# Antibody Fv design against a Spongiibacter STAS/SEC14 domain-containing protein

The starting design was an antibody Fv set against a largely helical face of a STAS/SEC14 domain-containing protein from Spongiibacter. Every structure here was computed, and every verdict on binding came from prediction rather than measurement.

Target: MNYRPHGEHKLHCDDDIITAELLGTWNAEAAEHYGRDLRAHIRRLNGRPWARIIDLRSYELHTPEVIEMGKQFAAWAADNGCAFHCYIYSNALQRDTVKAMFEDISQARDEATTMEEAVEKCRRALARAAKASGDLQRR

Starting design: VH: QVQLQQSGAELVRPGASVTLSCKASGYSINLFSIHWVKQTPVHGLEWIGTILPAFNDAAYNQKFKGKAILTAGKSSSTAYMELRSLTSEDSAVYYCTGIRYFLSYWGQGTLVTVSA VL: DVVMTQTPLSLPVSLGDQASISCRSSQSLSNPVERNNFHWYLQKPGQSPNLLIYKVSERASGVPDRFSGSGSGTDFTLKISRVEAEDLGVYFCSQLIVEKLTFGGGTKLEIK

This is the structural model for those sequences.
Amino acid sequence: MNYRPHGEHKLHCDDDIITAELLGTWNAEAAEHYGRDLRAHIRRLNGRPWARIIDLRSYELHTPEVIEMGKQFAAWAADNGCAFHCYIYSNALQRDTVKAMFEDISQARDEATTMEEAVEKCRRALARAAKASGDLQRR
Amino acid sequence: QVQLQQSGAELVRPGASVTLSCKASGYSINLFSIHWVKQTPVHGLEWIGTILPAFNDAAYNQKFKGKAILTAGKSSSTAYMELRSLTSEDSAVYYCTGIRYFLSYWGQGTLVTVSA
Amino acid sequence: DVVMTQTPLSLPVSLGDQASISCRSSQSLSNPVERNNFHWYLQKPGQSPNLLIYKVSERASGVPDRFSGSGSGTDFTLKISRVEAEDLGVYFCSQLIVEKLTFGGGTKLEIK
Repeated sequence: MNYRPHGEHKLHCDDDIITAELLGTWNAEAAEHYGRDLRAHIRRLNGRPWARIIDLRSYELHTPEVIEMGKQFAAWAADNGCAFHCYIYSNALQRDTVKAMFEDISQARDEATTMEEAVEKCRRALARAAKASGDLQRR
Repeated sequence: QVQLQQSGAELVRPGASVTLSCKASGYSINLFSIHWVKQTPVHGLEWIGTILPAFNDAAYNQKFKGKAILTAGKSSSTAYMELRSLTSEDSAVYYCTGIRYFLSYWGQGTLVTVSA
Repeated sequence: DVVMTQTPLSLPVSLGDQASISCRSSQSLSNPVERNNFHWYLQKPGQSPNLLIYKVSERASGVPDRFSGSGSGTDFTLKISRVEAEDLGVYFCSQLIVEKLTFGGGTKLEIK
């Protein structure tokens, strides 16, 4: 049985920074749709390091399955070039959602209060990733 | 202790279809990307495709599009591969594997023999 | 698409010898994601492949220190400092990037 997606996402790609605005209350079908859209963008990077900004300020609630899907996506992102995650949230429930999704994963992440701060943190993280690649090649 | 248990050997006729299964125990399959790999003496190890079970979303090697269909049963912690329109070229050992860069779990392999 | 070419295809050795297996990629593996997903596997007769070395140079759990991996760019090497009987089998290099999984053709390590 397939249910209609509840919740919405808006993706914006600026070269190697992917920004997702997540809105409303989410079910598994919404998470599936978001995951497919995001993976399509990441496949076009063809292994280049990338960073993501997740804007949760309009995010409300979710079914329990959405958290499990978030965990798998976070693990996949870490293995597939995500150098950095930056979150924008405005309340404790949104923060707890982030904590739940990264419970089992060590990944470079931070938070920001504005989109401009989030972008700058992502740019610094991507610059560090590029330098690490150059250093590894010399070995 | 994660284990991937694959379904048993198959002897099938040309033109038929077969579905192979790969069941995870000791850990949820929803936490892995599951890859399917074909092994023959001629071609070695060939990647068929990858499924993300939590999303039930698959990506395929172009060579195997239309030949293989990957699905997952979330509640049963089982990944499936259907092979369609079998020919003798599909005779091989097929593996499922869950790979994270520091972890690698392989099923024991399923032998498929296509014979008239 | 990345093609991985292993040499030699067959490597006959005496026990105690040093062995060296080469894997060359058709494209330079220059960024951390590409290297973090470069691995070596050993497949013993009748068994599935088992992880030996991950991230170019890191030994998997339980792998003896006589195994070492190295390399960058297009050239990667697996070395065994002193071959033991349990090391015999077929060695594969691999890369996994954005769900594309590529294997080398394999190198059979066998007794002379």

HC and LC mark the binder's heavy and light chains, each numbered sequentially; residues without a prefix belong to the target.

In CDR-H2, HC L52 lay against R39, Q72 and W76, while HC F55 covered a patch including A31, G35 and M69. Salt bridges joined HC D57 to R39, HC R100 to D79, and LC E99 to R39 and R43. CDR-L1 reached the loops around P49 and G81 and the helix bearing S133.

## LC R35→Y

The LC R35→Y variant was predicted to bind the target better. The arginine, in CDR-L1, had made no steady contact, whereas the tyrosine rested against L136. An aromatic ring offers a leucine a broad nonpolar surface, which probably explained the gain, even though HC N30 and HC A54 lost their backbone hydrogen bonds to Q72. This candidate became the working design.

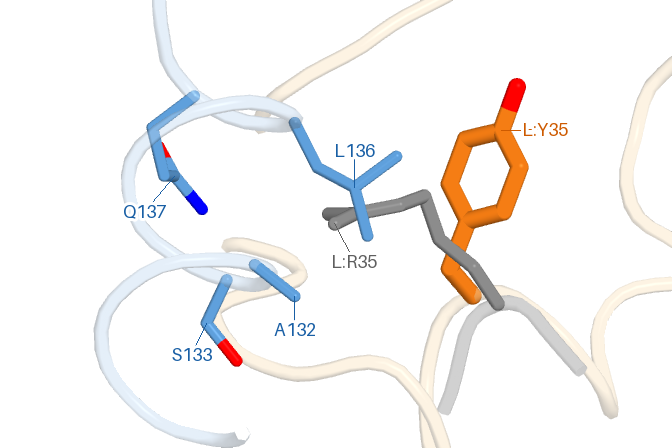
LC R35→Y near S133, L136 and Q137, with the old side chain gray, the new one orange and target residues blue. Throughout, dashed lines are the polar contacts of just the one model drawn; the text goes by what most predictions agree on, which may be fewer bonds.

## LC N31→Q + LC P32→L

The model suggested that LC N31→Q + LC P32→L left affinity lower than before. LC N31 had hydrogen-bonded to the G47 backbone and leaned on P49, and LC P32 had grazed S133 and L136. Afterwards the glutamine met S133 and the leucine met P49. The pose shifted, costing HC F55 its contacts with A31 and G35, and LC E99 its bridge to R39. The larger side chains may have forced this rearrangement, and the pair was dropped.

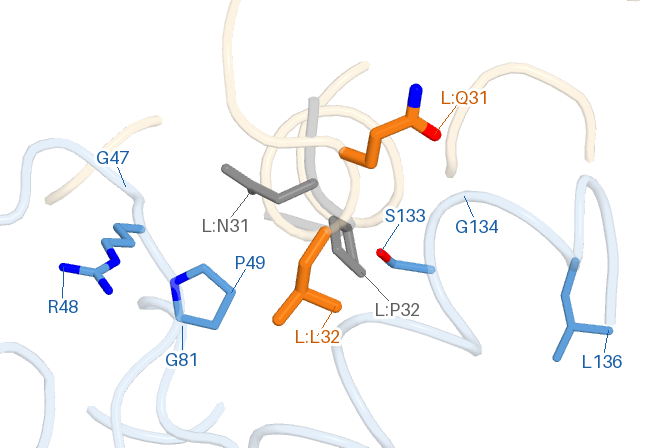
LC N31→Q + LC P32→L among G47, P49, S133 and L136.

## LC S30→D + LC Y35→Q

The LC S30→D + LC Y35→Q form was expected to grip the target less tightly. The serine's faint contact with S133 and Q137 vanished, the glutamine did not take over the ring's place on L136, and LC N31 left P49. This fitted a preference for nonpolar surface beside L136, although the aspartate could also have contributed. Neither replacement was kept.

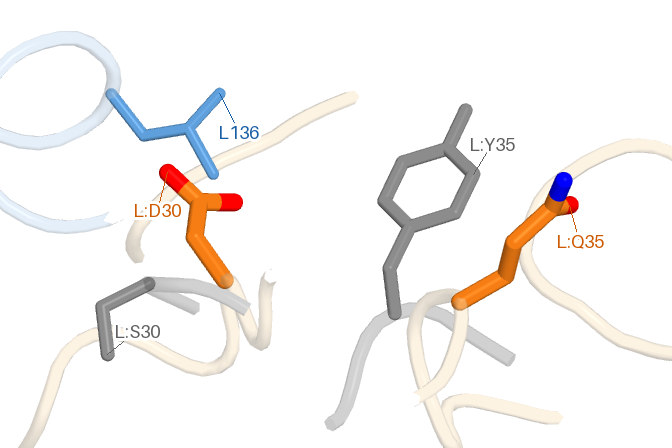
LC S30→D + LC Y35→Q with L136, the old binder laid onto the new pose.

## HC Y101→D + LC I97→L

HC Y101→D + LC I97→L left an about equally good binder in the prediction. In CDR-H3, the tyrosine's packing against D79 gave way to a backbone hydrogen bond, but with like charges close together. In CDR-L3, the contact at LC 97 moved from N46 to G47. LC N37 gained a hydrogen bond to the D79 backbone, while LC E99 lost its bridge to R39. Gains and losses may have cancelled, and the working design stood.

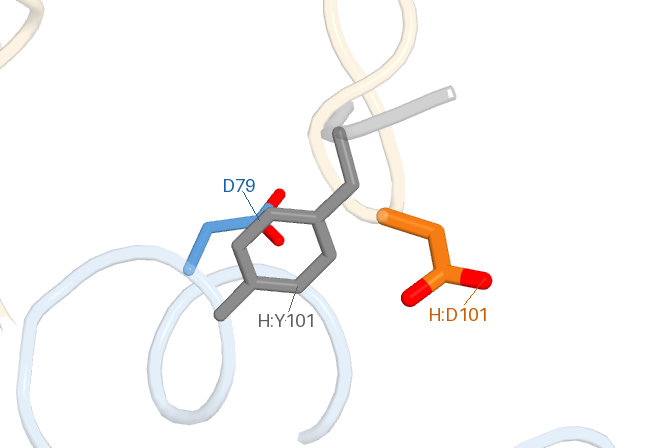
HC Y101→D beside D79, the old binder laid onto the new pose.

## HC R100→Y + LC E34→L

HC R100→Y + LC E34→L greatly strengthened predicted binding. HC 100 gave up its salt bridge with D79 and set a ring against A75. LC 34, previously without a steady partner, now brushed G47. Elsewhere, HC Y101 hydrogen-bonded to the S106 backbone, HC F102 settled against D79, and LC S30 hydrogen-bonded to Q137. Covering nonpolar surface and reseating CDR-H3 may have outweighed the ion pair, but neither replacement was tested alone. Both entered the working design.

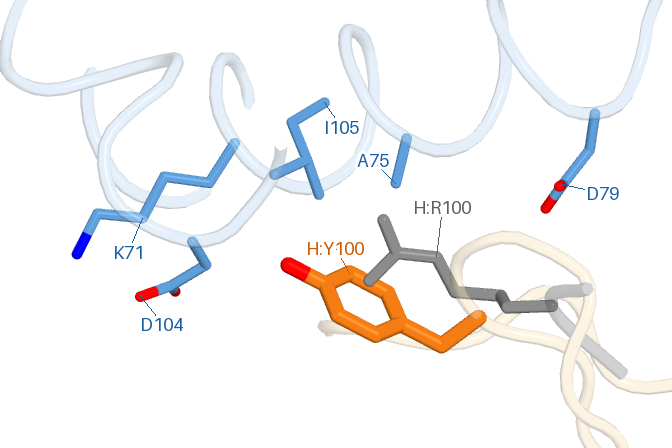
HC R100→Y near K71, A75, D79 and I105.

## HC Y101→R

The HC Y101→R variant bound worse in the model. By now the tyrosine lay across A78 and I105, with hydrogen bonds from its backbone to D79 and to the backbone of S106. Arginine kept D79 and I105, but lost A78 and exchanged the S106 bond for one to the D104 backbone. The ring apparently suited this site, which it had not yet occupied when aspartate was tolerated. Tyrosine stayed.

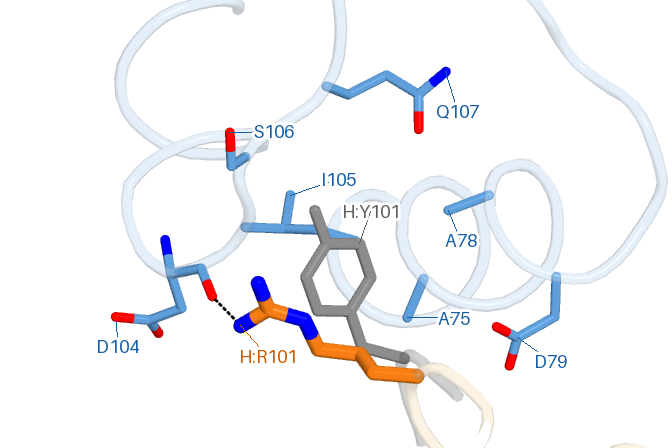
HC Y101→R among A78, D79, D104, I105 and S106.

## HC F32→V

The prediction put affinity lower after HC F32→V. The CDR-H1 phenylalanine had only skimmed Q72. Valine made a backbone hydrogen bond to it, and LC N31 gained one to S133, so the contacts did not explain the decline. The replacement was discarded.

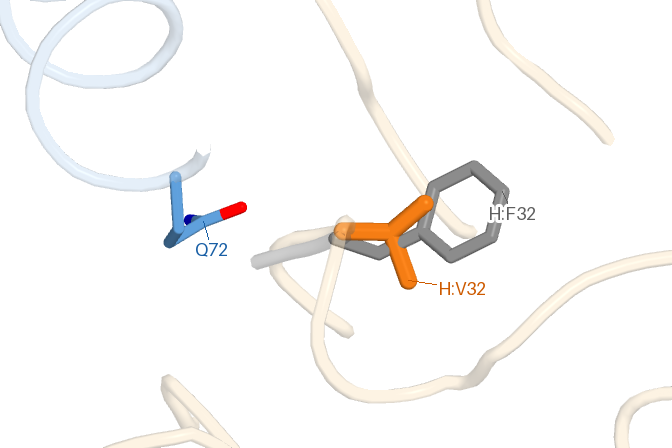
HC F32→V beside Q72.

## HC F32→L + LC F38→L

The HC F32→L + LC F38→L form was computed to grip about as tightly. HC 32 still only skimmed Q72, and LC 38 had no steady target contact before or after. HC S28 and HC N30 gained hydrogen bonds to E68, without a clear net benefit. The working design was unchanged.

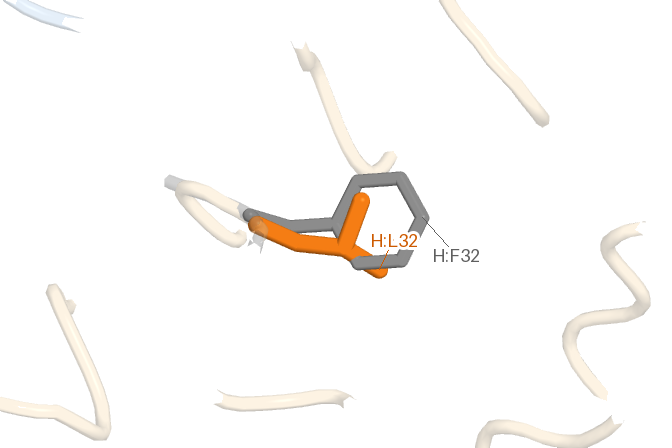
HC F32→L, with no target residue close enough to be drawn.

## HC L52→Y + HC Y101→M

HC L52→Y + HC Y101→M gave a weaker predicted binder. HC 52 retained R39 and W76, but nearby HC F55 left A31 and M69 for W76, and HC D57 stopped packing against R39. Methionine covered A75, A78 and I105, yet lacked the hydrogen bond to S106. Either crowding in CDR-H2 or that missing bond could have been responsible, and the pair was set aside.

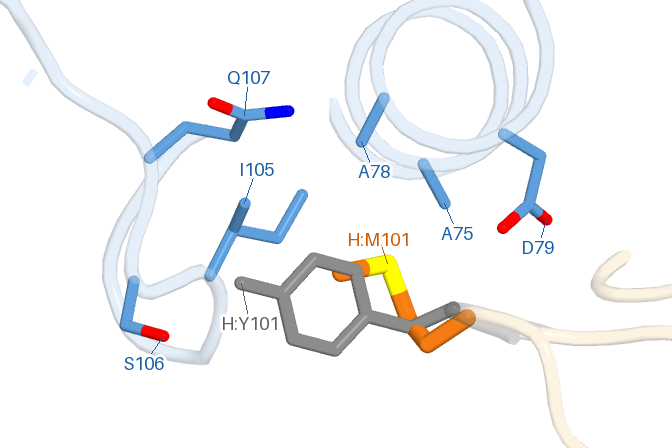
HC Y101→M among A75, A78, D79, I105 and S106.

## HC F32→L + LC P32→S

HC F32→L + LC P32→S strengthened modelled binding. HC 32 remained marginal at Q72, while LC 32 traded packing against S133 for a backbone-to-backbone hydrogen bond with A129. Unlike proline, serine has an amide hydrogen to donate and a more flexible backbone, either of which may have helped. HC S28, HC N30 and HC L31 engaged E68, although HC F102 lost its packing against D79 and LC S30 left Q137.

The earlier neutral result with HC F32→L hinted that serine mattered, without isolating it. Both replacements were carried forward.

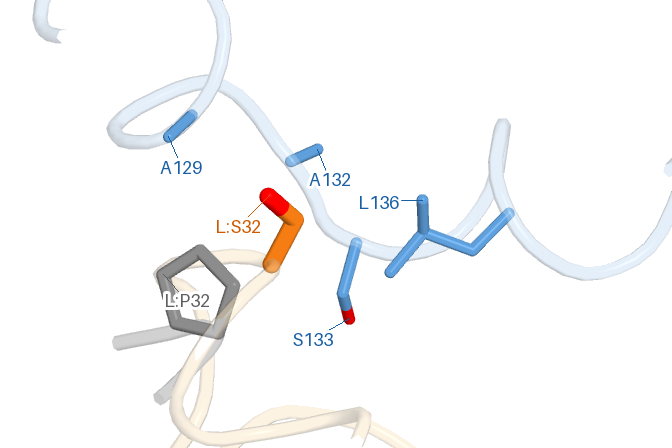
LC P32→S near A129, A132, S133 and L136.

## HC A54→L

The HC A54→L variant was predicted to bind about as well. Alanine had lightly touched E32 and M69, whereas leucine pressed against E68 and M69. Meanwhile HC S28, HC N30 and HC L31 all lost E68, so the added bulk seemed only to exchange one set of contacts for another. Alanine was retained.

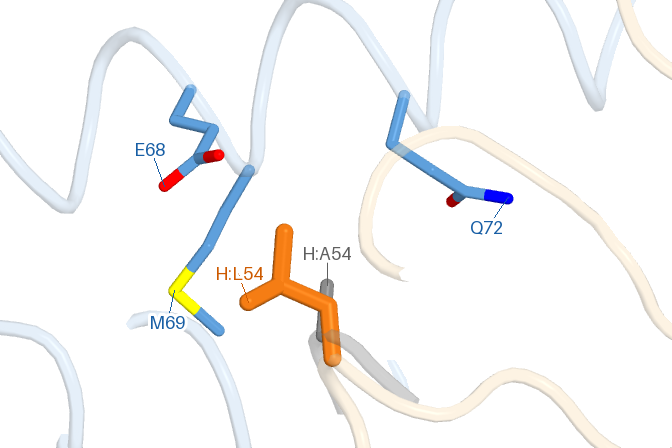
HC A54→L near E68, M69 and Q72.

## HC L31→K + HC Y100→R

The model indicated lower affinity with HC L31→K + HC Y100→R. The leucine had spanned E68, K71 and Q72, but lysine just reached Q72. Arginine kept A75 and hydrogen-bonded to Q72, but lost I105 and did not recover the D79 salt bridge. The hydrogen bonds from HC S28 to E68 and HC Y101 to S106 also went. Positive charges may have been poor substitutes for nonpolar cover so near K71. Neither was adopted.

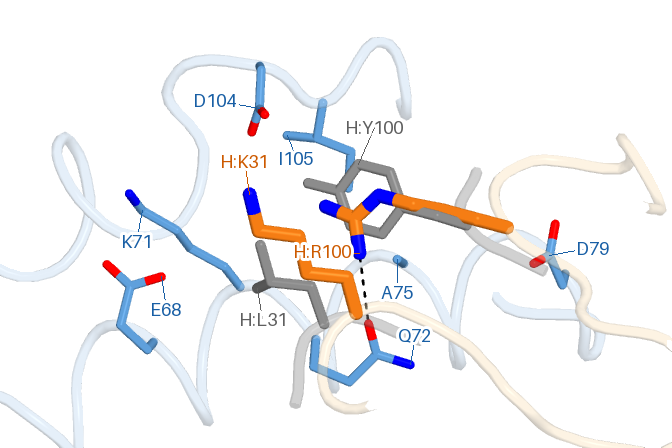
HC L31→K + HC Y100→R among E68, K71, Q72, A75 and I105.

## HC Y100→M + LC N36→P

The HC Y100→M + LC N36→P form gripped far less tightly in the prediction. Methionine only grazed A75 and D79, abandoning I105, and HC Y101 again lost S106. Proline reached L136, where the asparagine had no steady contact. The ring at HC 100 may have been supporting its neighbor, though proline could also have strained CDR-L1. The pair was rejected.

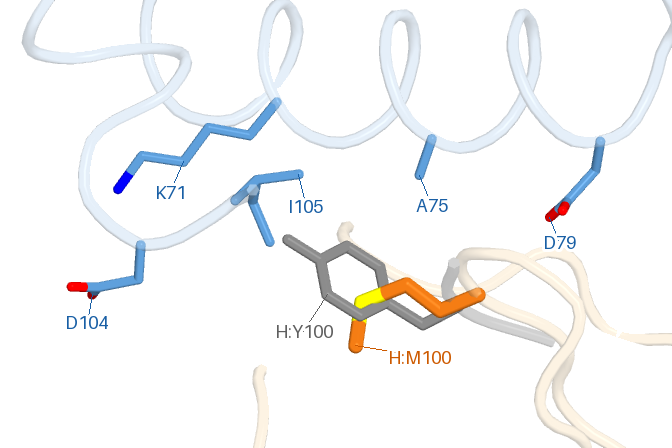
HC Y100→M near A75, D79 and I105.

## HC I99→S

HC I99→S weakened predicted binding. Both side chains made only slight contact with D79, so the effect was probably indirect. Despite some new contacts, HC Y101 lost its backbone hydrogen bond to D79, HC D57 its bridge to R43, and HC L31 its packing against Q72. Isoleucine may have braced the base of CDR-H3, and it stayed.

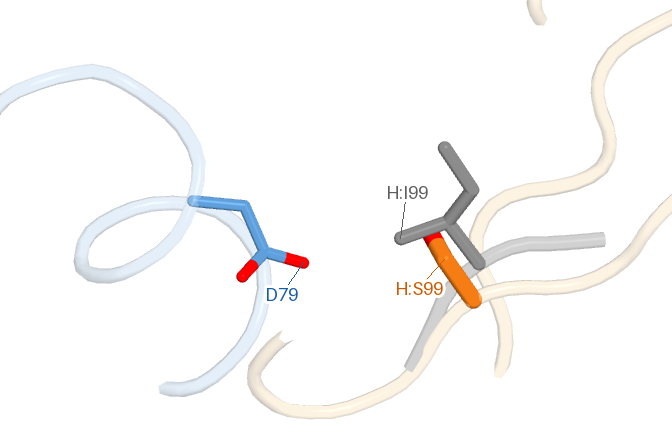
HC I99→S beside D79.

## The resulting design

The best design carried HC F32→L + HC R100→Y + LC P32→S + LC E34→L + LC R35→Y. It was predicted to bind far better than the start, with a confidently modelled interface.

Final design: VH: QVQLQQSGAELVRPGASVTLSCKASGYSINLLSIHWVKQTPVHGLEWIGTILPAFNDAAYNQKFKGKAILTAGKSSSTAYMELRSLTSEDSAVYYCTGIYYFLSYWGQGTLVTVSA VL: DVVMTQTPLSLPVSLGDQASISCRSSQSLSNSVLYNNFHWYLQKPGQSPNLLIYKVSERASGVPDRFSGSGSGTDFTLKISRVEAEDLGVYFCSQLIVEKLTFGGGTKLEIK

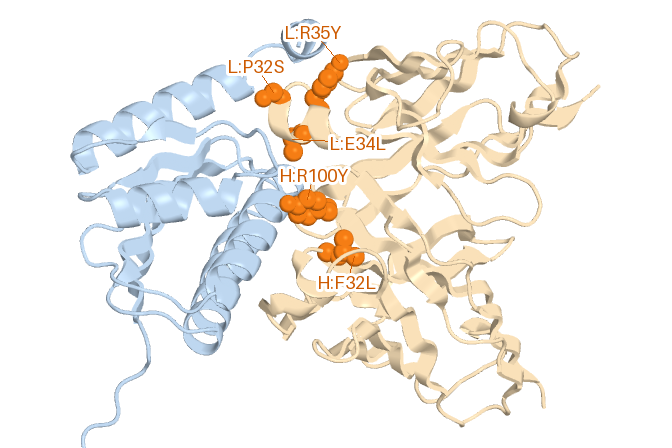
The whole final complex, with the target pale blue, the binder pale orange and side chains that differ from the start as orange spheres.

## What the target wanted

The predictions favored tyrosines at HC 100 and HC 101, covering A75, A78 and I105 and hydrogen-bonding to the S106 backbone, with the loop's own backbone engaging D79. They also favored an aromatic at LC 35 against L136. Support for leucine at LC 34 beside P49, serine at LC 32 beside A129, and leucine at HC 31 across E68, K71 and Q72 came from paired replacements and was less certain.

Nonpolar HC L52 and HC F55 covered the region around R39, M69 and W76, while acidic HC D57 and LC E99 met the basic R39/R43 patch. These stayed in the best design, though none was tested alone.

The predictions disfavored arginine at HC 101, serine at HC 99 and valine at HC 32. Within pairs, they also disfavored removing the ring at HC 100 or LC 35, enlarging LC 31 and LC 32 together, and introducing HC K31, HC Y52 or LC P36. A new contact was not enough by itself, particularly when it came at the cost of existing ones.